Nanobody substitutions against a Flavobacteriaceae ubiquinol-cytochrome c reductase iron-sulfur subunit

The target is the ubiquinol-cytochrome c reductase iron-sulfur subunit from Flavobacteriaceae, possibly a single domain of it.

Target sequence: MLRVSKGEFQQVKGEKQIERDFVVIQSHSMRYPIGIFKTQNSDYLASLMQCTHRGCELNIGGGIFNCPCHGSEFDPSGRVLEGLAEENLKSFEITADNENIYVHVS

Starting nanobody (VHH), numbered sequentially along the chain: QVQLVESGGGLVQVGGSLRLSCVVSGSVPYILYMGWYRQAPGKRREMVADILINGRTKYAGSVKGRFTISRDNAKKTSYLQMNNVKPEDTGVYYCRLTSSEEYWGQGTQVTVSS

Folding the sequences together gives this model.
């Protein structure tokens, strides 16, 4: 179980603190990072950033997961949008308290 | 509950312009696609334009170059700018939102008169 501070969704831009809608977490025990989107209703969506086509590491840009190898795209929940991938990303359950979220990796 | 509220419809002369707006109220996990569909009398509802959360757009061939879709993610709003309208653009225009589920507005009438 990976612990992630809710503060990871905050950043300072100039004199203002703004909230970003995703974070990328790398655990020492995992080969791929985990992408976590914060939803508009204050839930969280965690997906393994391993492309289901051929295993390239994904990035997050434009509010979605992007595969640099063959152009596969996945929505914030890990569902396939476009490209050669045919299966959704591995997803993880999340629990939370007031300060942290917990990614249940197994 | 989620509601999509269209505005900006009405009567417009051939060659004129209209701007439709759609505001999302209520809570959805995320707004993936926002789009506009239309239905003319006696025809099936057809896609006019959509816009993905990253800004990528698609248009029906019949409106490409004349209509422009945009979105303001902070305001949960999409816009359809309709330029150089033609009689075949007449119909009820529906706002569509795709999230974990699909949502539709009630529709706004656009009537193009000569």
């Amino acid at each position: 179980m990976l612990r992630v501070s809710k503060g990871e969704f905050q950043q300072v831009k100039g004199e203002k603190q703004i909230e970003r809608d995703f974070v990328v977490i790398q655990s020492h025990s995992m080969r791929y990072p985990i992408g976590i989107f914060k939803t508009q209703n204050s839930d969280y969506l965690a997906s393994l950033m391993q492309c289901t086509h051929r295993g390239c590491e994904l990035n997050i840009g434009g509010g979605i997961f992007n595969c640099p190898c063959h152009g596969s795209e996945f929505d914030p929940s890990g569902r396939v949008l476009e490209g050669l991938a045919e299966e959704n990303l591995k997803s993880f359950e999340i629990t939370a308290d007031n300060e942290n979220i917990y990614v249940h990796v197994s | 509950q989620v509601q999509l509220v269209e505005s900006g419809g009405g009567l417009v002369q051939v060659g004129g312009s209209l701007r439709l707006s759609c505001v999302v109220s209520g809570s959805v996990p995320y707004i993936l696609y926002m789009g506009w569909y239309r239905q003319a009398p006696g025809k099936r509802r057809e896609m006019v334009a959509d816009i993905l959360i990253n800004g990528r757009t698609k248009y029906a061939g019949s409106v490409k170059g004349r209509f422009t879709i945009s979105r303001d993610n902070a305001k949960k709003t999409s816009y359809l700018q309709m330029n150089n309208v033609k009689p075949e653009d007449t119909g009820v225009y529906y706002c569509r939102l795709t999230s974990s589920e699909e949502y539709w507005g009630q529709g706004t009438q656009v009537t193009v008169s000569s």

All structures and binding outcomes here are computer predictions, with nothing measured in the lab.

Round 1. With p.Asn54Ser, the nanobody is predicted to fall far behind its parent, meaning the best design so far, here the starting sequence. Binder Asn54, in CDR2, rests against Gly62 in a target loop, whereas the serine variant has no dependable bound structure. Glycine exposes the backbone to close approach, and serine may be too short to cover it as the asparagine amide does. The parent stays.

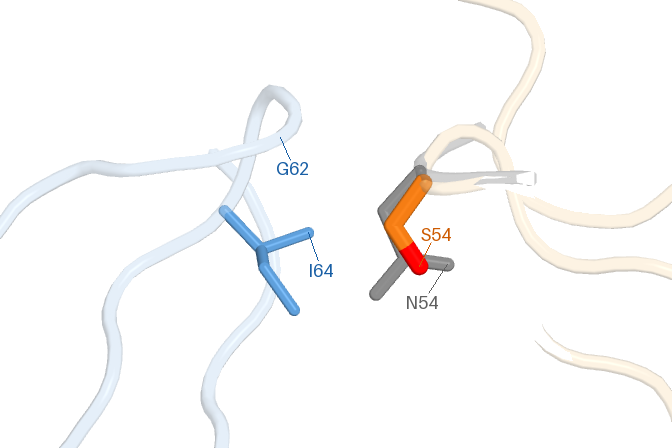
Close-up of p.Asn54Ser with target Gly62 and Ile64, showing the old side chain in gray, the new one in orange and target residues in blue. Dashes in these pictures mark polar contacts in a single prediction; only those that persist from model to model count as bonds in the text.

Round 2. Placed in the parent, p.Tyr30Leu shifts predicted binding sharply for the worse. This CDR1 tyrosine lies against target Leu45 and Pro76 and hydrogen-bonds to target Ser77 and Arg79. With leucine, the complex cannot be modelled reliably. Leucine is still hydrophobic, but it has neither the flat ring nor the hydroxyl, so the site probably needs more than a nonpolar filler. Tyr30 is kept.

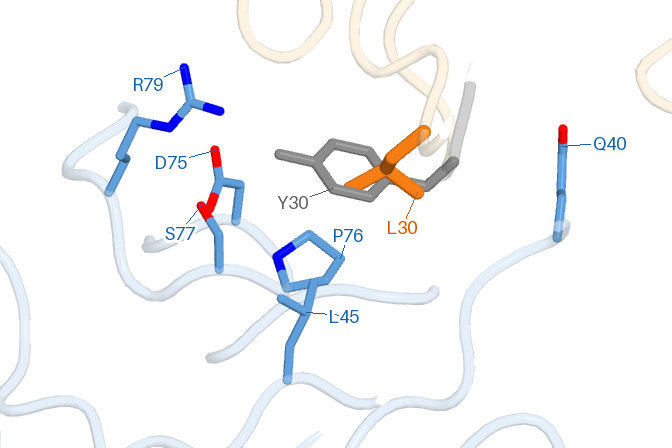
Close-up of p.Tyr30Leu with target Gln40, Leu45, Asp75, Pro76, Ser77 and Arg79.

Round 3. p.Asn54Pro yields a binder expected to grip the target less firmly than the parent, though the drop is smaller than with serine. No trustworthy pose replaces the asparagine's contact with target Gly62. Proline restricts the loop backbone, but what it shares with serine is the missing side-chain amide, which suggests that this group's shape or polarity matters. Asn54 stays.

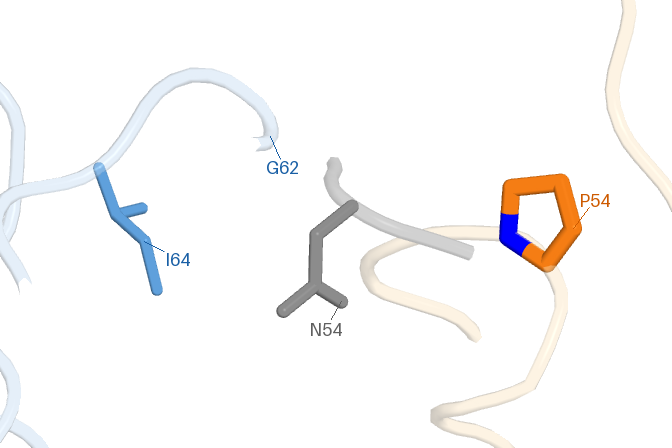
Close-up of p.Asn54Pro, overlaid on the parent's pose, with target Gly62 and Ile64.

Round 4. p.Ile31Leu is likely beneficial for predicted binding relative to the parent. At this CDR1 position, both residues only graze target Gln40. The new contact appears elsewhere, as a backbone hydrogen bond from binder Ser100 in CDR3 to target Arg79. Moving the side-chain branch one carbon away from the backbone may let the loops settle differently, so the benefit looks indirect. The Leu31 variant becomes the parent.

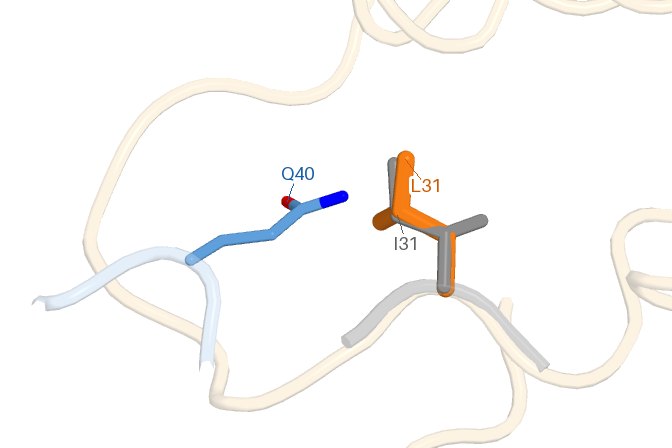
Close-up of p.Ile31Leu with target Gln40.

Round 5. With p.Pro29Ala, the design matches the parent in predicted binding. Like proline, alanine at this CDR1 position sits against target Thr39 and makes a backbone-to-backbone hydrogen bond with target Gln40. That bond needs no particular side chain, and a methyl group seems enough for the packing. The bond between binder Ser100 and target Arg79 disappears at no evident cost, so it may not explain the previous gain. Pro29 is retained.

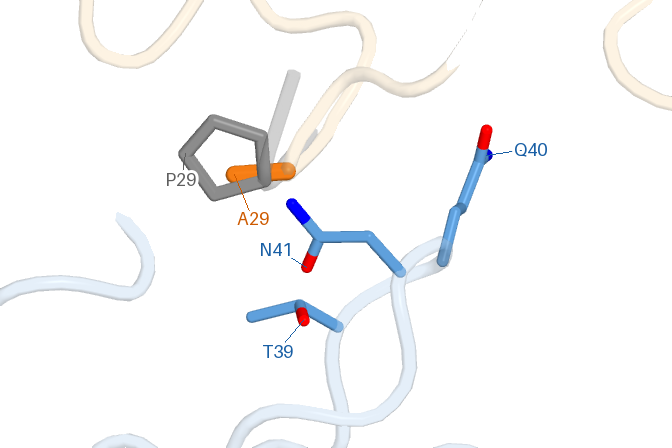
Close-up of p.Pro29Ala with target Thr39, Gln40 and Asn41.

Round 6. Introducing p.Arg56His into the parent moves modelled binding strongly in the unfavorable direction. In this parent, Arg56 of CDR2 forms salt bridges with target Glu73 and Glu82. The histidine variant finds no convincing placement on the target. Histidine is shorter and mostly uncharged at neutral pH, so it probably cannot serve these carboxylates as a long, positive arginine does. The substitution is dropped.

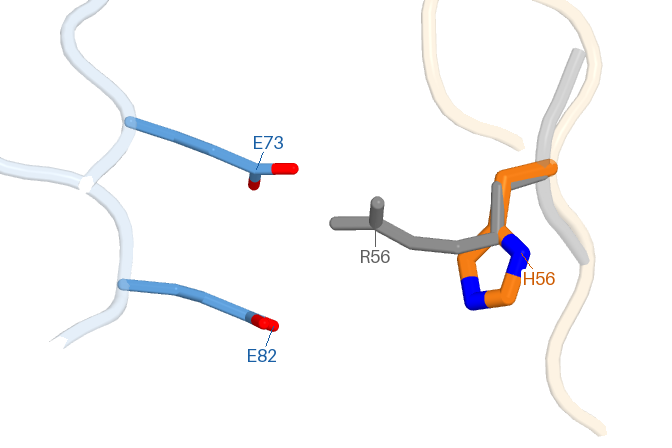
Close-up of p.Arg56His, overlaid on the parent's pose, with target Glu73 and Glu82.

Round 7. p.Tyr33Leu gives a binder predicted to hold the target about as firmly as the parent. Tyr33 in CDR1 only brushes target Glu82, and leucine makes no consistent target contact. The backbone bond from binder Ser100 to target Arg79 is again lost without a clear penalty. Unlike the tyrosine at binder position 30, this one appears to contribute little. With nothing gained, the parent is unchanged.

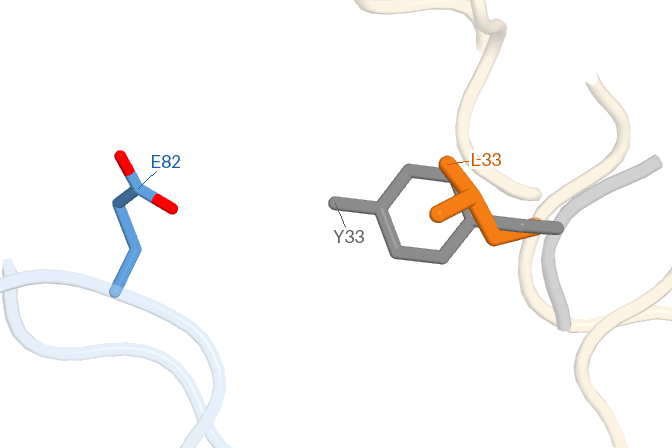
Close-up of p.Tyr33Leu with target Glu82.

Round 8. p.Leu32Arg is expected to be highly detrimental to binding compared with the parent. Leu32 in CDR1 nestles against target Asp75 and Leu81, and the arginine variant has no reliable docked structure. A nearby aspartate can make a positive charge look attractive, but leucine's role here is packing. Arginine's long, charged side chain probably fits poorly in the space that leucine fills. Leu32 stays.

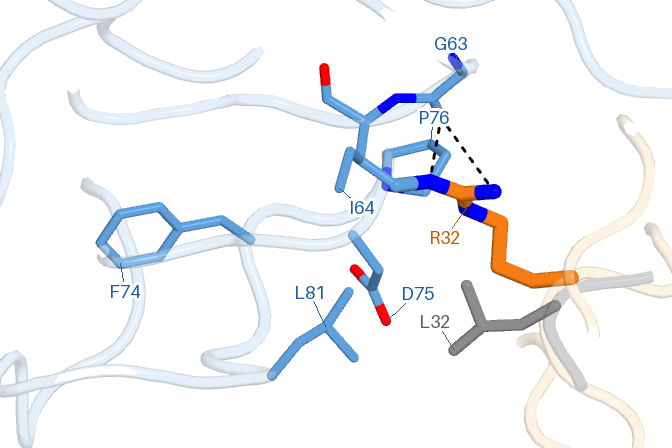
Close-up of p.Leu32Arg with target Gly63, Ile64, Phe74, Asp75, Pro76 and Leu81.

Round 9. With p.Arg56Pro, the design is predicted to underperform the parent by a wide margin. The salt bridges to target Glu73 and Glu82 give way to an uncertain binding mode. Proline may strain the loop, but histidine also fares very badly without that constraint. The simplest inference covering both is that this acidic patch needs a positive charge with enough reach, and Arg56 remains.

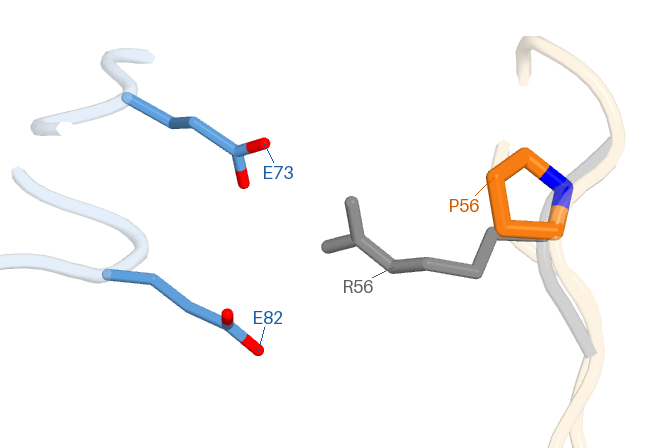
Close-up of p.Arg56Pro, overlaid on the parent's pose, with target Glu73 and Glu82.

Round 10. p.Pro29Lys, when put into the parent, greatly weakens predicted binding. Proline touches target Thr39 while its backbone pairs with target Gln40, but with lysine no credible complex emerges. Since alanine is tolerated, losing the proline ring is unlikely to be the cause. More plausibly, a long, charged side chain cannot be accommodated where the two backbones come so close. Lysine is not carried forward.

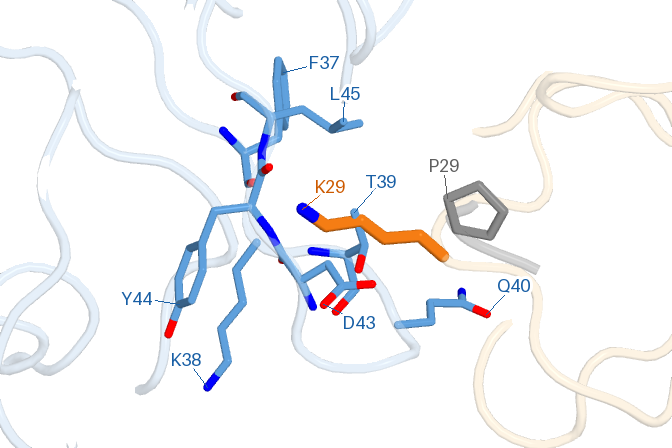
Close-up of p.Pro29Lys, overlaid on the parent's pose, with target Phe37, Lys38, Thr39, Gln40, Asp43, Tyr44 and Leu45.

Round 11. p.Leu32Tyr produces a binder whose computed grip on the target is far weaker than the parent's. Leucine's fit against target Asp75 and Leu81 is replaced by no well-defined pose. Tyrosine offers plenty of nonpolar surface and carries no charge, so charge alone cannot account for both results at this position. Tyrosine and arginine are each larger than leucine, which points to limited room. The parent stands.

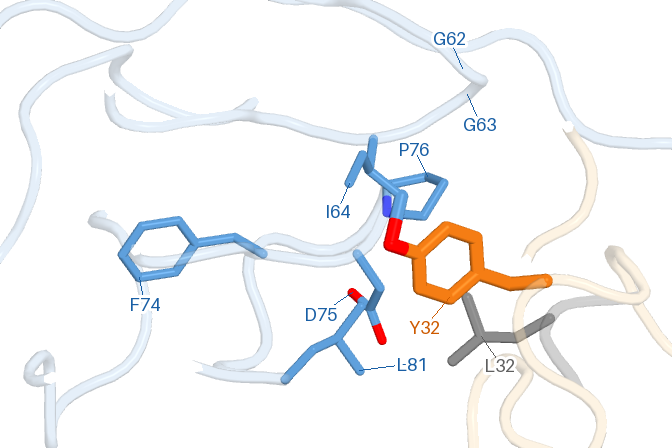
Close-up of p.Leu32Tyr with target Gly62, Gly63, Ile64, Phe74, Asp75, Pro76 and Leu81.

Round 12. Relative to the parent, p.Ile53Phe is likely to be very damaging to modelled binding. Ile53 in CDR2 makes only glancing contact with target Gly62, Gly63 and Ile64, yet the phenylalanine variant cannot be placed with confidence. Light contact does not necessarily mean spare room. The rigid ring may crowd this stretch of the target or disturb the neighboring binder Asn54. Ile53 is kept.

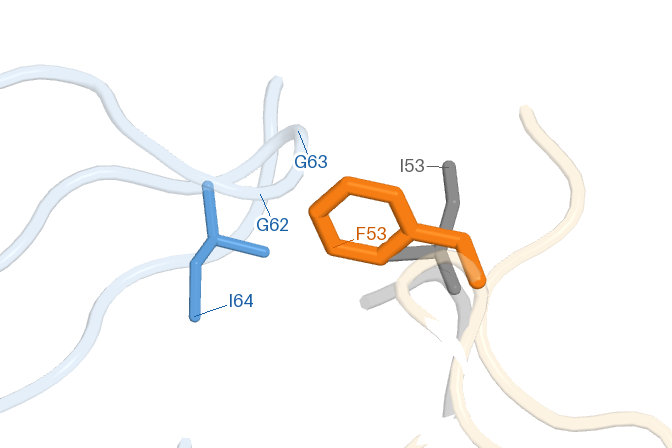
Close-up of p.Ile53Phe, overlaid on the parent's pose, with target Gly62, Gly63 and Ile64.

Round 13. With p.Leu52His, predicted binding falls far below the parent's. Leu52 in CDR2 has no persistent contact with the target, and the histidine variant has no dependable pose, so the contacts do not explain the loss. One possibility is that leucine supports the loop presenting binder Asn54 and Arg56, and that a polar ring does this poorly. The substitution is set aside.

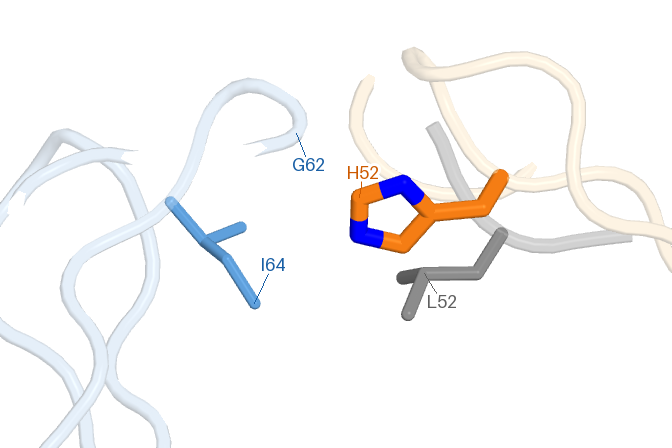
Close-up of p.Leu52His with target Gly62 and Ile64.

Round 14. p.Tyr30Leu, now placed in the Leu31 parent, again shifts predicted binding steeply downward. Here the tyrosine lies against target Leu45 and Pro76 and hydrogen-bonds to target Ser77, without the bond to Arg79 seen at the start. Leucine once more leaves the complex unresolved. The repeat suggests that the ring's packing, the Ser77 bond or both matter even without that extra bond. Tyr30 stays.

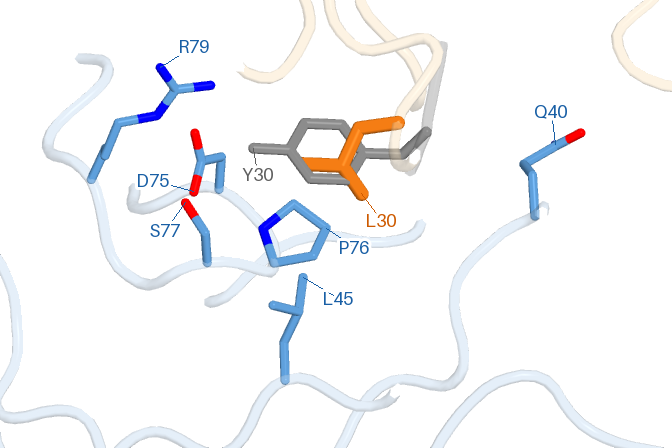
Close-up of p.Tyr30Leu with target Gln40, Leu45, Asp75, Pro76, Ser77 and Arg79.

Round 15. p.Leu32Val yields a binder expected to grip much less firmly than the parent. Valine is hydrophobic like leucine, but it is shorter and branches next to the backbone, and it gives no reliable complex. It may fall short of target Asp75 and Leu81. With two larger residues and one smaller one all faring very badly, the site seems to select for leucine's particular size and shape. Leu32 is retained.

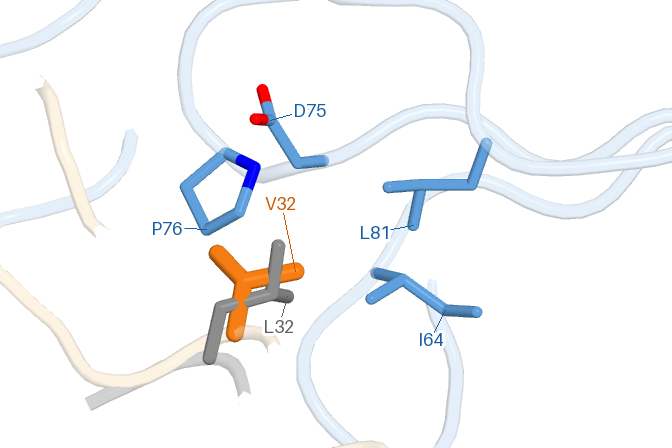
Close-up of p.Leu32Val with target Ile64, Asp75, Pro76 and Leu81.

Round 16. p.Ser100Met is predicted to benefit binding relative to the parent. This CDR3 position hydrogen-bonds through its backbone to target Arg79 both before and after the change, so the contacts offer no clear reason for the gain. Methionine's longer, nonpolar side chain might steady the loop or shield the bond from water, but that is conjecture. The design carrying Leu31 and Met100 becomes the parent.

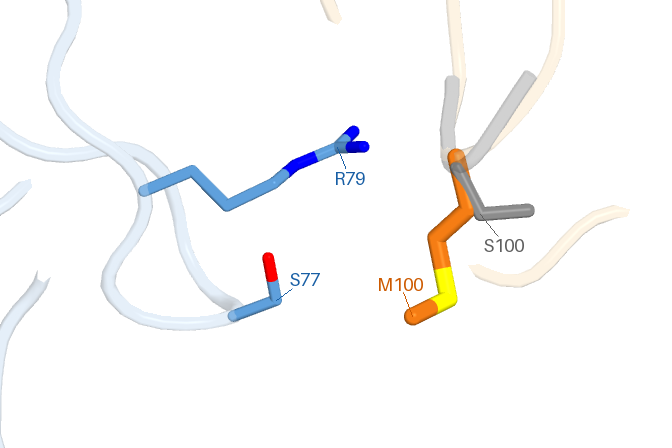
Close-up of p.Ser100Met with target Ser77 and Arg79.

Round 17. With p.Thr98Asp, the design underperforms the parent in predicted binding. Thr98 in CDR3 has no lasting target contact, whereas aspartate forms a salt bridge with target Arg79. Meanwhile, binder Tyr30 loses its packing against target Leu45 and its hydrogen bond to target Ser77, and binder Ser99 loses its backbone bond to target Arg79. The new charge pair apparently pulls the interface out of register and costs more than it adds. Thr98 stays.

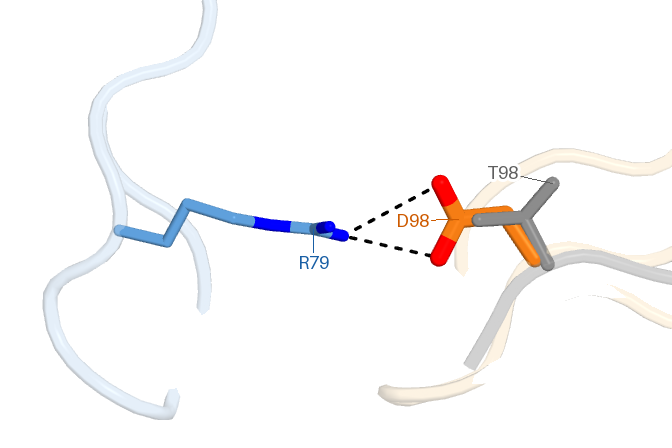
Close-up of p.Thr98Asp with target Arg79.

Round 18. p.Pro29Ala, placed this time in the parent with Met100, leaves predicted binding about where it was. Alanine again preserves the contact with target Thr39 and the backbone hydrogen bond with target Gln40. Seeing this in two backgrounds strengthens the inference that a compact side chain is sufficient here, with or without a ring. The parent keeps its proline.

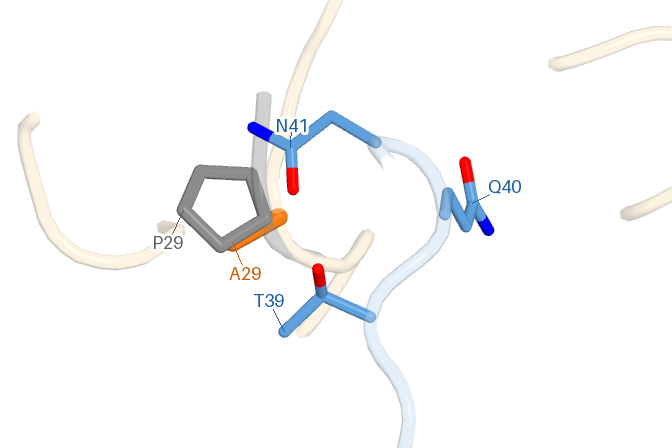
Close-up of p.Pro29Ala with target Thr39, Gln40 and Asn41.

Round 19. p.Tyr33Arg gives a binder predicted to grip the target more firmly than the parent. Tyrosine in this parent just skims target Leu81, and so does arginine, leaving the gain unexplained by direct contacts. Since leucine at this position is neutral, removing the aromatic ring is probably not enough. Added positive charge may suit the nearby acidic surface, including target Glu82, though Arg33 makes no salt bridge of its own. The substitution is kept.

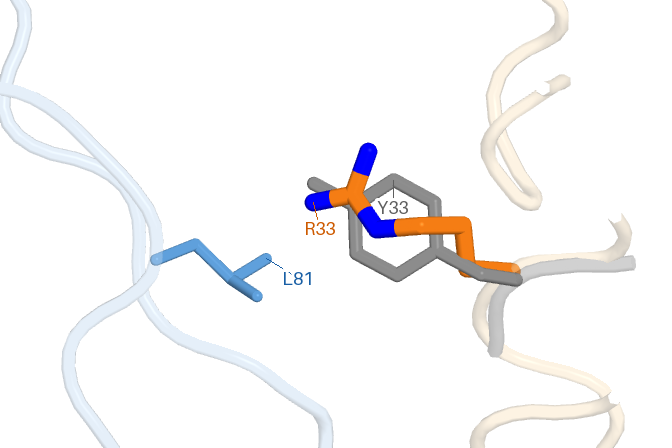
Close-up of p.Tyr33Arg with target Leu81.

The best design overall is p.Ile31Leu/p.Tyr33Arg/p.Ser100Met. Its predicted binding is far better than that of the starting nanobody, and its interface is modelled with confidence.

Final sequence: QVQLVESGGGLVQVGGSLRLSCVVSGSVPYLLRMGWYRQAPGKRREMVADILINGRTKYAGSVKGRFTISRDNAKKTSYLQMNNVKPEDTGVYYCRLTSMEEYWGQGTQVTVSS

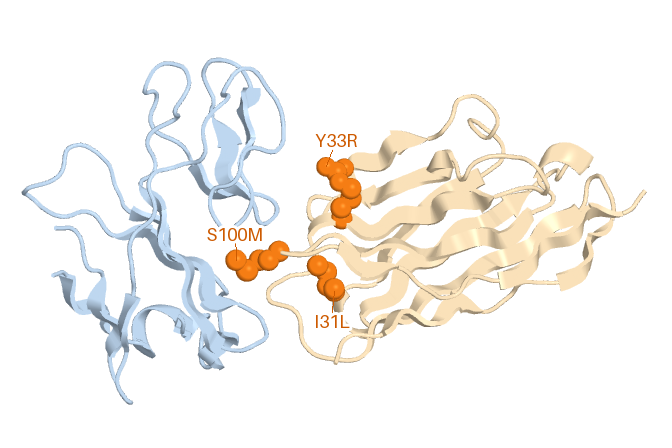
The whole final complex, with the target in pale blue, the binder in pale orange and the side chains that differ from the start as orange spheres.

So what does this target want from a binder? In CDR1, the predictions favor a compact proline or alanine at position 29, beside target Thr39 and with its backbone bonded to target Gln40. They favor tyrosine at 30, with its ring against target Leu45 and Pro76 and a hydrogen bond to target Ser77. At 32 they favor leucine, fitted against target Asp75 and Leu81.

In CDR2, they favor asparagine at 54 against target Gly62 and a long, positive arginine at 56 paired with target Glu73. In the final design, binder Lys58 pairs with target Glu82, although that lysine is never varied. In CDR3, the contact with target Arg79 runs through the backbone of binder Met100. All three predicted gains, from Leu31, Arg33 and Met100, come at positions whose side chains make little direct contact with the target.

The predictions argue against lysine at binder position 29, a larger or smaller residue at 32, and giving up the tyrosine at 30, the amide at 54 or the charge at 56. They also disfavor histidine at 52 and phenylalanine at 53, however peripheral those positions look, and aspartate at 98, whose new salt bridge comes at the expense of established contacts.